Q: What are the starting sequences?

A: The target is the UPF0178 protein HMPREF9453_00014, from Bacillota: MKVLIDGDGCPVIAETERAAALYGLEVLIFCDTSHLISSRTSRVILVDQGRDAADWAIISAAKKGDLVITQDYGLASLVLSRKAYGFHQNGWQYRDENIESLLMERYEAGKARRSARNHLKGPPKRDKRQNELFFQRLCAFLEKVKDK

The binder is a nanobody: QVQLVESGGGLVQAGGSLRLSCAASGRTDRIDATGWFRQAPGKEREIVGAIDSVLDNIYYADSVRGRVTISRDYAQNTVYLQMNSLKPEDTAVYYCAASFRVILGRRGVAKYYDYWGQGTQVTVSS

Co-folded model of the target and the binder:
């Protein structure tokens, strides 16, 4: 199992690296050339700017049983089609059972923003406790799958 | 803290072959990608090809595709550029460059490479 991080807007890179280190897993971080990421422990993969370049690179590198960390529901859908695991930055797993509902939520939210004349309230500001919760949930997931 | 030394340049007749070497020393365990570049007189530096050790990708520029091969010797920390069917327009100073990152997009952008060799001259006579 490799751990692949969609680095675009990922607030849990350090927590993912911490969890991967506990289980001896290699980490690849995918970032575009406008947001150069450095890591002492992980391999960094530079891709062209744009969602499609990052998606293609991650899907090409992902193998069955690999883990992808992403907030992008479209990429997560592709990850599941490769029989790889997908994990959201809020500490929950993408599954075949939930991916269609998540894609519908994104569609509905995008439609509301394009048609809305009122200002929708943005999501709550992320705090450091959410990152620690992600770490704990990711470790629980990795513990469950290590014996498979 | 990485040093790169190119060797194997020289004078060769058109249609000939040459193998360039890029020997790395220092913290070579951190090198994830190596690129070969060239700069002809009066032209900008351009990529020839690149190899990475993480995803096992090899890239060749269109201008040299089918005529060059990049290979690696992990035991000697050396990357090779085998050039065949050489043409006068291949005359240039050839540089190797190393990165601590794998570069999938815009591989010819020099600023993405952290270390550079001093170059080796290749001259192809007609």
């Amino acid at each position: 199992m490799k751990v692949l991080i969609d680095g675009d807007g990922c607030p849990v890179i350090a927590e993912t690296e911490r969890a991967a280190a506990l289980y001896g897993l290699e980490v690849l971080i995918f970032c575009d050339t406008s947001h150069l990421i450095s890591s002492r422990t992980s391999r960094v993969i530079l891709v062209d700017q744009g969602r499609d370049a990052a998606d293609w690179a991650i899907i090409s590198a992902a193998k069955k049983g690999d883990l992808v960390i992403t907030q992008d529901y479209g990429l997560a859908s592709l990850v599941l089609s490769r029989k790889a695991y997908g994990f959201h930055q809020n500490g929950w797993q993408y599954r075949d059972e939930n991916i269609e509902s998540l894609l519908m939520e994104r569609y509905e939210a995008g439609k509301a923003r394009r048609s809305a004349r009122n200002h929708l309230k943005g999501p709550p500001k992320r705090d450091k406790r959410q990152n620690e919760l992600f770490f704990q949930r990711l470790c629980a997931f990795l513990e469950k799958v290590k014996d498979k | 803290q990485v040093q790169l030394v190119e060797s194997g340049g020289g004078l060769v007749q058109a249609g000939g072959s040459l193998r360039l070497s890029c020997a790395a020393s220092g913290r070579t365990d951190r090198i994830d990608a190596t690129g070969w570049f060239r700069q002809a007189p009066g032209k900008e530096r351009e990529i020839v090809g690149a190899i990475d050790s993480v995803l096992d990708n090899i890239y060749y520029a269109d201008s040299v595709r089918g005529r060059v091969t990049i290979s690696r010797d992990y035991a000697q920390n050396t990357v090779y550029l085998q050039m065949n069917s050489l043409k006068p327009e291949d005359t240039a100073v050839y540089y190797c460059a190393a990165s601590f990152r794998v570069i999938l997009g815009r591989r010819g952008v020099a600023k993405y490479y952290d270390y550079w060799g001093q170059g080796t001259q290749v001259t192809v006579s007609s």

Numbering runs sequentially along each chain, not by an antibody scheme. Structures and binding outcomes alike are computer predictions, not measurements.

Q: Where does the nanobody sit?

A: Mainly along the target's Arg43 to Val47 strand. In the binder's CDR3, Val102, Leu104 and Gly105 form backbone hydrogen bonds with that strand, while Tyr112 rests on target Thr33 and Leu46. CDR1 reaches target Arg43, and CDR2 touches target Arg43 and Ile45.

Q: What does F100E/R101I do?

A: It ranks far higher and becomes the incumbent, the design that further mutations build on. In CDR3, Ile101 gives up arginine's hydrogen bonds to target Ile37 and Ser38 but still meets target Val44 and Leu46, a nonpolar pair that may suit it better. Position 100 has no lasting contact before or after, though its contribution cannot be excluded.

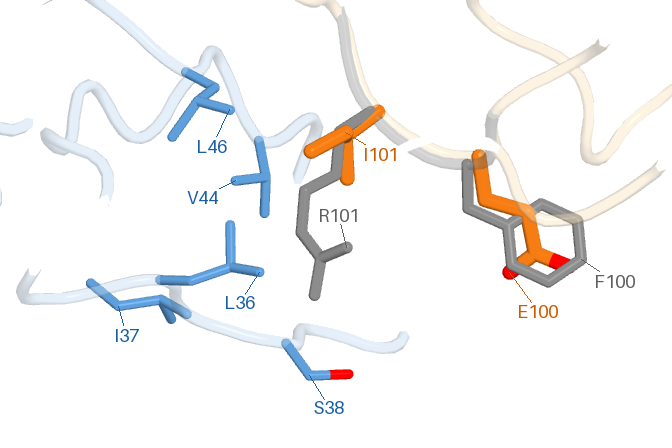
F100E/R101I is shown near target Ile37, Ser38, Val44 and Leu46, with old side chains gray, new ones orange and target residues blue. In every panel, a dashed line is a polar contact in that particular model; some don't hold up in repeat predictions, and the text doesn't count them.

Q: And D32S/S99A/G105V?

A: This mutant ranks far lower. CDR1's Ser32 trades a salt bridge to target Arg43 for a hydrogen bond. Val105 touches target Val47 and Asp48 but loses glycine's backbone bond to target Leu46, while position 99 stays out of contact. Binder Leu55 shifts from target Ile45 to Ala61, and binder Tyr112 leaves target Thr33, suggesting a disturbed fit.

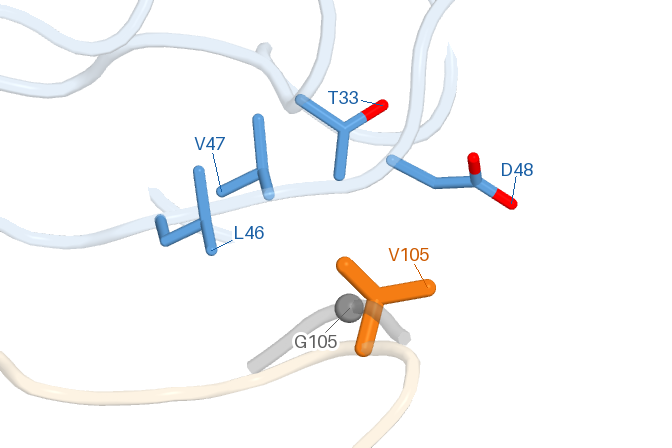
G105V appears beside target Thr33, Leu46, Val47 and Asp48.

Q: How does L104I/Y112S fare?

A: It is predicted to be strongly deleterious. The incumbent's Leu104 lies against target Ile45. Isoleucine branches closer to the backbone, and Ser112 lacks an aromatic ring, so either might loosen the packing, but the mutant cannot be placed reliably.

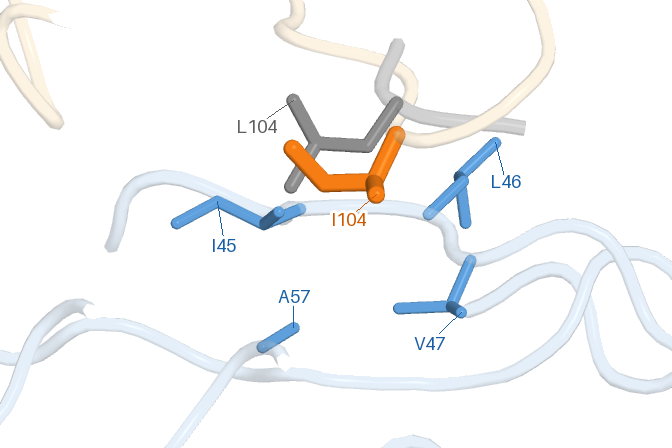
L104I is drawn with target Ile45, Leu46, Val47 and Ala57.

Q: What about A33E/G105K/Y112L?

A: It ranks much lower. Lys105 touches target Asp48 but lacks the backbone bond to target Leu46. Leu112 keeps target Leu46 and loses Thr33, perhaps through shorter reach. The binder's position 33, in CDR1, makes no steady contact either way.

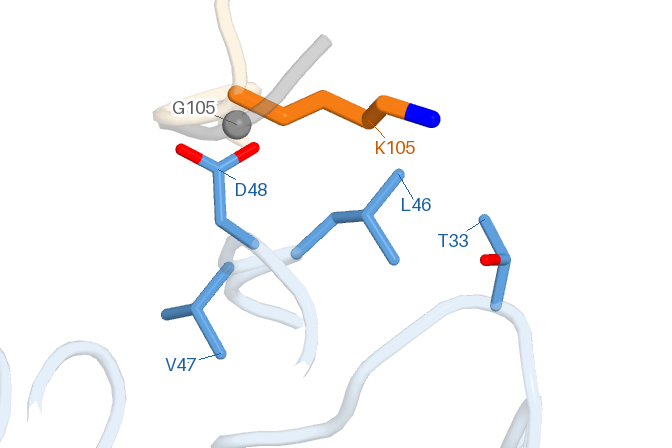
G105K is shown with target Thr33, Leu46 and Asp48.

Q: And V54E/R106Y/Y112I?

A: This ranks far lower, and its placement is uncertain. It replaces CDR2's Val54, which leans on target Arg43, along with Arg106 and Tyr112, which both touch target Thr33. Losing arginine's hydrogen bond to that threonine might contribute.

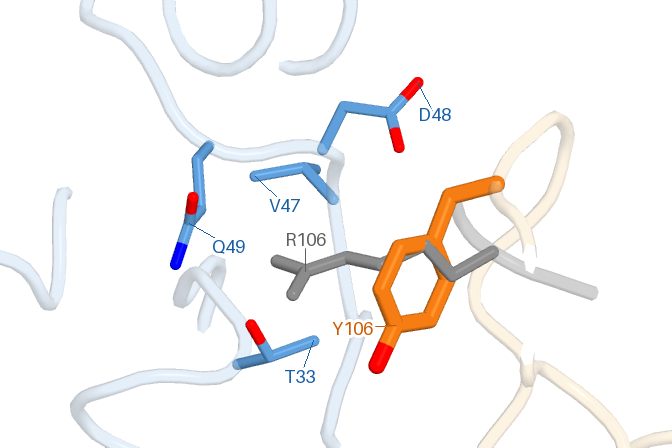
R106Y is laid onto the incumbent's pose near target Thr33 and Asp48.

Q: What happens with V54L/L104N?

A: The pair is predicted to be highly deleterious, with no dependable arrangement to inspect. Leu54 adds bulk where valine meets target Arg43, and Asn104 puts a polar amide where leucine covers target Ile45, plausibly a poor match.

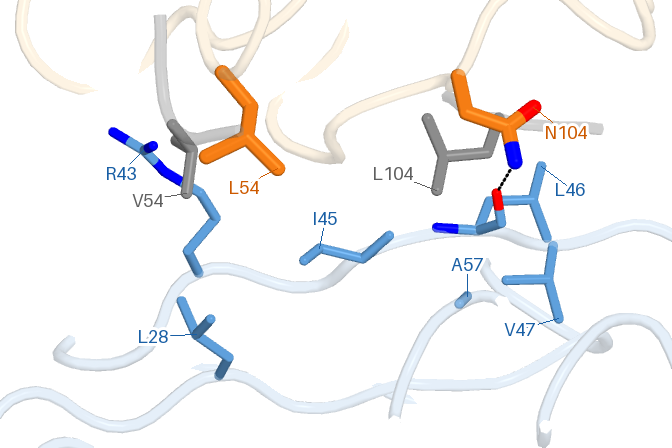
V54L/L104N appears with target Leu28, Arg43, Ile45 and Val47.

Q: Where does V54I/R106V/Y112L rank?

A: Far lower than the incumbent. Ile54 preserves the contact with target Arg43. Val106 sits against target Thr33 and Leu46 but loses the hydrogen bonds to target Thr33 and Asp48, and Leu112 also leaves that threonine. The new packing apparently fails to compensate.

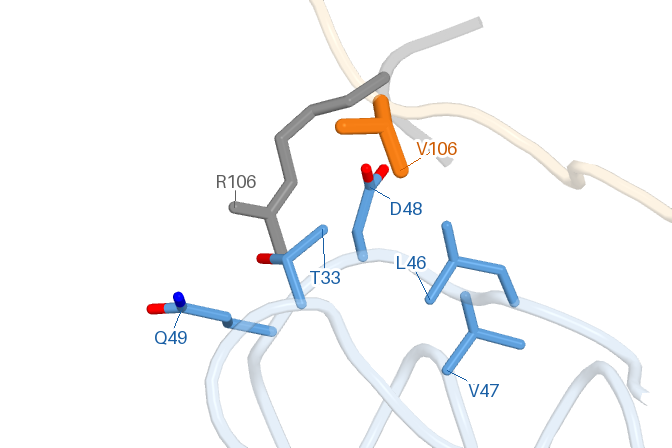
R106V is drawn beside target Thr33, Leu46 and Asp48.

Q: How about V54M/L104P/Y112M?

A: It ranks much lower and has no trustworthy placement. Proline lacks an amide hydrogen and constrains the backbone, so it could disrupt Leu104's pairing with target Leu46. The flexible methionines also replace side chains that touch target Arg43, Thr33 and Leu46.

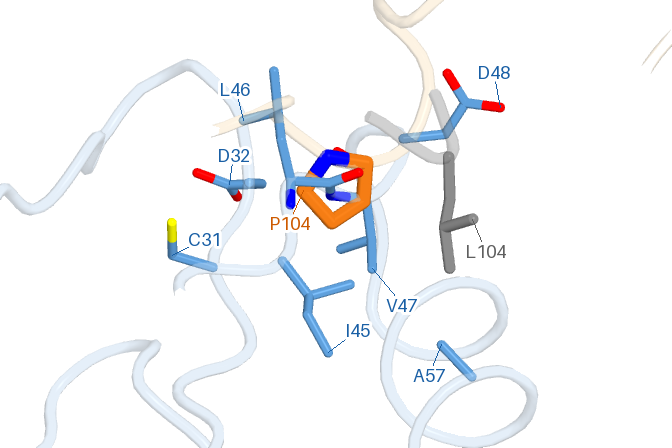
L104P is overlaid on the incumbent's pose beside target Ile45, Leu46 and Val47.

Q: And L104V/Y112L?

A: This is predicted to be strongly deleterious. Val104 retains both the contact with target Ile45 and the backbone bond to target Leu46, while Leu112 loses target Thr33. That points toward the missing tyrosine, although the smaller valine may also cost something.

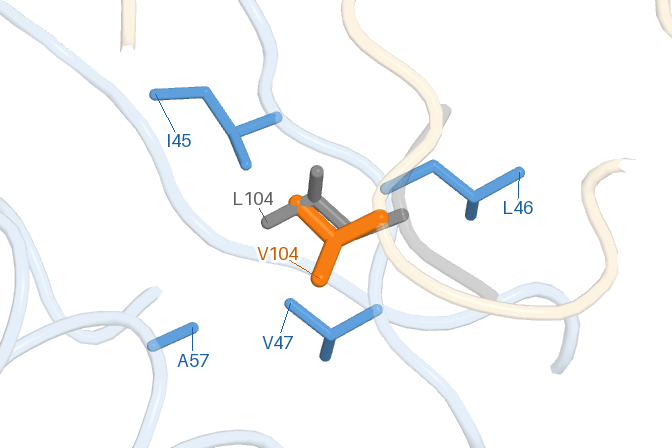
L104V is shown with target Ile45, Leu46, Val47 and Ala57.

Q: What does L55W/R106N do?

A: It ranks lower. In CDR2, Trp55 keeps target Ile45 and adds Ala61, and binder Val102 gains target Arg43. Asn106 still touches target Thr33 and keeps the backbone bond to target Asp48, but loses the hydrogen bond to the threonine. That loss, or tryptophan's bulk, may outweigh the additions.

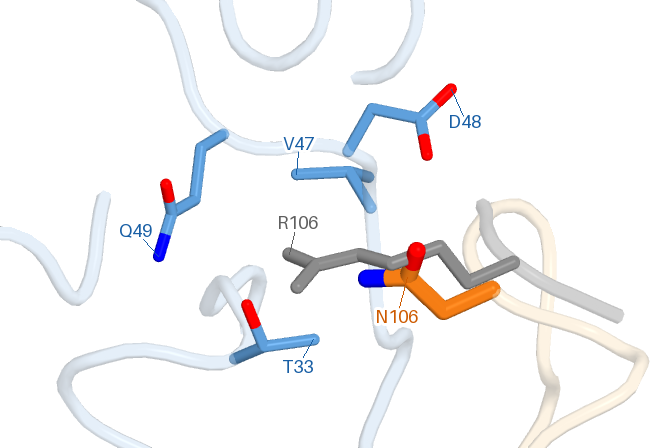
R106N appears near target Thr33, Val47 and Asp48.

Q: What about L55N/I101L?

A: The mutant ranks far lower, with its position unresolved. Asn55 makes a partner of target Ile45 polar, while Leu101 changes the shape offered to target Val44 and Leu46. Either could be responsible.

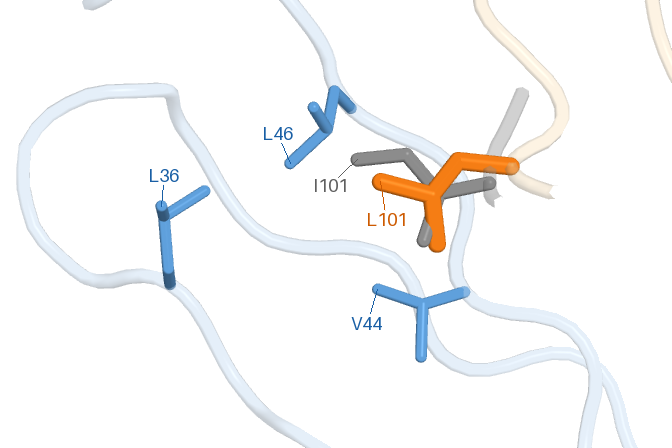
I101L is drawn with target Leu36, Val44 and Leu46.

Q: And D29E/D32Y?

A: These CDR1 mutations are together predicted to be deleterious. Glu29 loses aspartate's glancing touch on target Arg43, and Tyr32 lies against that arginine without a salt bridge. Binder Arg30 gains hydrogen bonds to the backbone of target Ser39 and Arg40, seemingly too little in return.

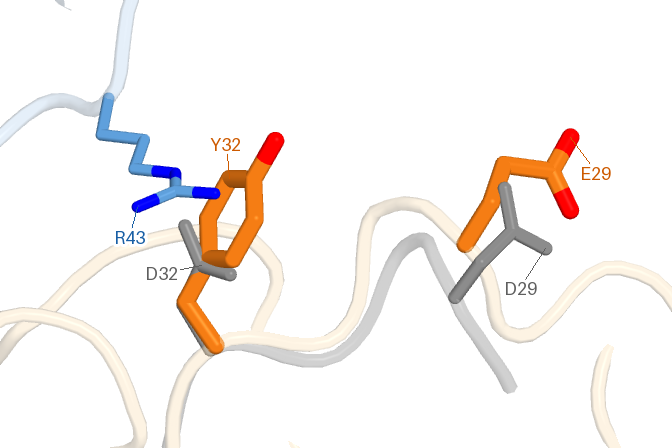
D29E/D32Y is shown around target Arg43.

Q: How does D32E/Y112T compare?

A: It ranks much lower and cannot be positioned with confidence. Glu32 keeps the charge that pairs with target Arg43, but on a longer arm. Thr112 may be too short to span target Thr33 and Leu46.

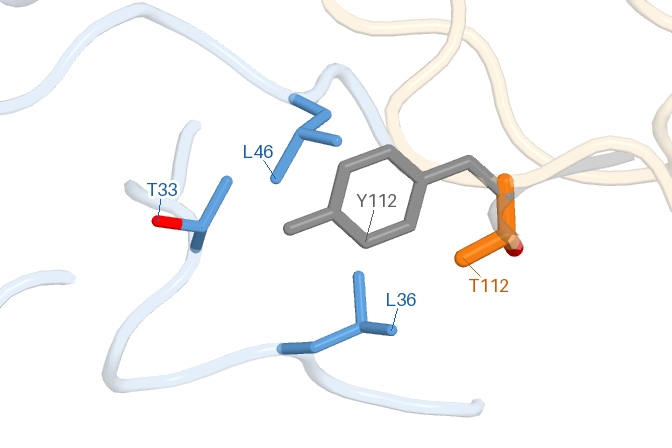
Y112T is laid onto the incumbent's pose near target Thr33, Leu36 and Leu46.

Q: What happens with D32F/I101M?

A: It ranks far lower. Phe32 touches target Arg43 but forfeits the salt bridge, Met101 keeps target Val44 but loses Leu46, and binder Tyr112 leaves target Thr33. These losses may outweigh the bonds binder Arg30 gains to the backbone of target Ser39 and Arg40.

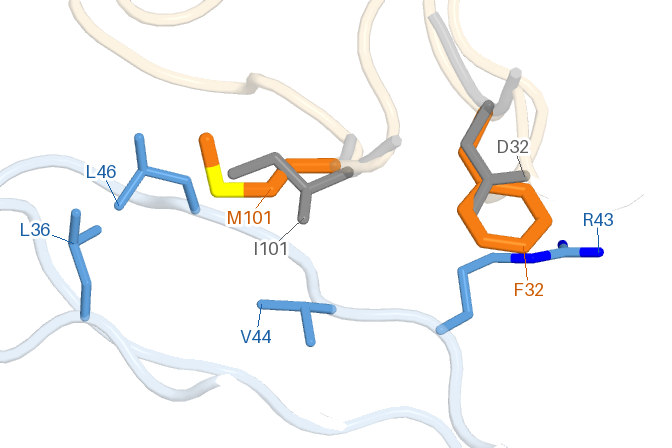
D32F/I101M appears with target Arg43, Val44 and Leu46.

Q: And D32S/D56G/G105V?

A: It ranks higher and becomes the incumbent. Ser32 replaces the salt bridge with a hydrogen bond to target Arg43, and binder Asp29 and Ile31 add backbone hydrogen bonds to that residue. Val105 exchanges glycine's backbone bond for packing against target Thr33, Leu46, Val47 and Asp48.

The much poorer D32S/S99A/G105V differs only at positions 56 and 99, so gaining Gly56 in CDR2, keeping Ser99, or both appears to matter. Neither position makes steady target contact, so the effect may work through loop shape.

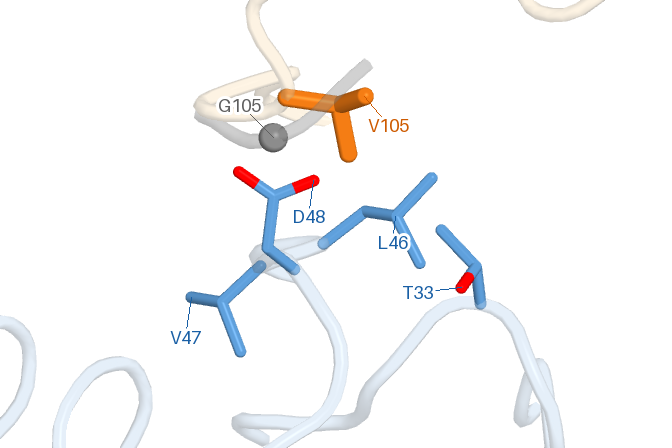
G105V is drawn among target Thr33, Leu46, Val47 and Asp48.

Q: What about I101M/V109P?

A: The pair is predicted to be beneficial and is carried into the incumbent. Met101 keeps both target Val44 and Leu46 this time. Binder Ile103 gains target Leu46 and binder Arg106 regains its backbone bond to target Asp48, though binder Val105 loses that aspartate. Pro109, like the valine it replaces, has no lasting contact but might stiffen CDR3. Neither mutation can take sole credit.

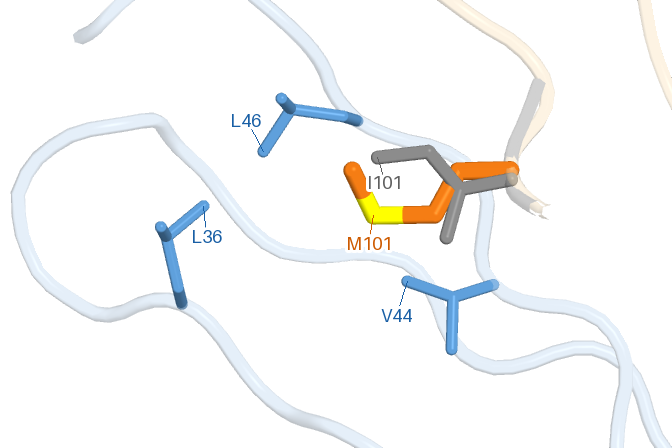
I101M is shown beside target Leu36, Val44 and Leu46.

Q: How does M101Y/Y112L fare?

A: It ranks far lower. Tyr101 keeps target Val44 and Leu46 and adds a hydrogen bond to the backbone of target Ile37, while Leu112 retains target Thr33 and Leu46. Binder Val105 loses target Thr33, but the contacts do not readily explain so large a drop.

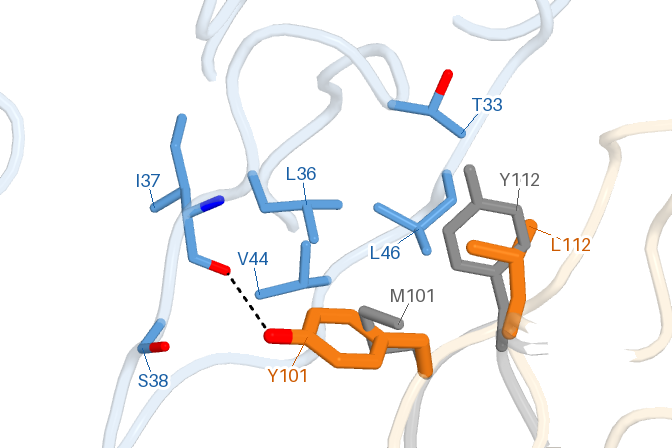
M101Y/Y112L appears with target Thr33, Ile37, Val44 and Leu46.

Q: Which design ranks highest overall?

A: The one carrying D32S/D56G/F100E/R101M/G105V/V109P, which ranks far above the start and has a confidently predicted interface: QVQLVESGGGLVQAGGSLRLSCAASGRTDRISATGWFRQAPGKEREIVGAIDSVLGNIYYADSVRGRVTISRDYAQNTVYLQMNSLKPEDTAVYYCAASEMVILVRRGPAKYYDYWGQGTQVTVSS

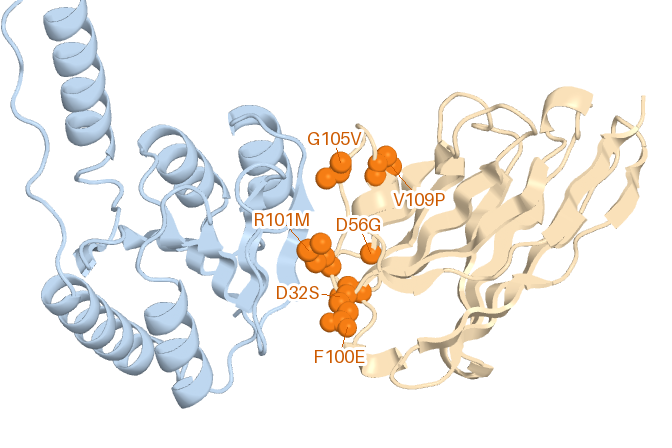
The whole final complex shows the target in pale blue, the binder in pale orange and side chains that differ from the start as orange spheres.

Q: What does this target want from a binder?

A: The predictions favor a CDR3 that pairs its backbone with target Val44 and Leu46 through Val102 and Leu104, then covers the strand with nonpolar side chains. On the binder, that means isoleucine or methionine at 101, Ile103, Leu104 and CDR2's Val54 and Leu55. Met101 and Val105 both depend on the accompanying mutations.

They also favor a polar partner for target Arg43 at binder position 32, either aspartate or serine supported by nearby backbone bonds. Binder Arg106 is retained by target Asp48, and binder Tyr112 across target Thr33 and Leu46.

They disfavor mutants with aromatics at 32, asparagine at 55, or replacements of Val54, Leu104, Arg106 or Tyr112. Every mutant lacking that tyrosine ranks far lower, although none of these mutations is assessed alone.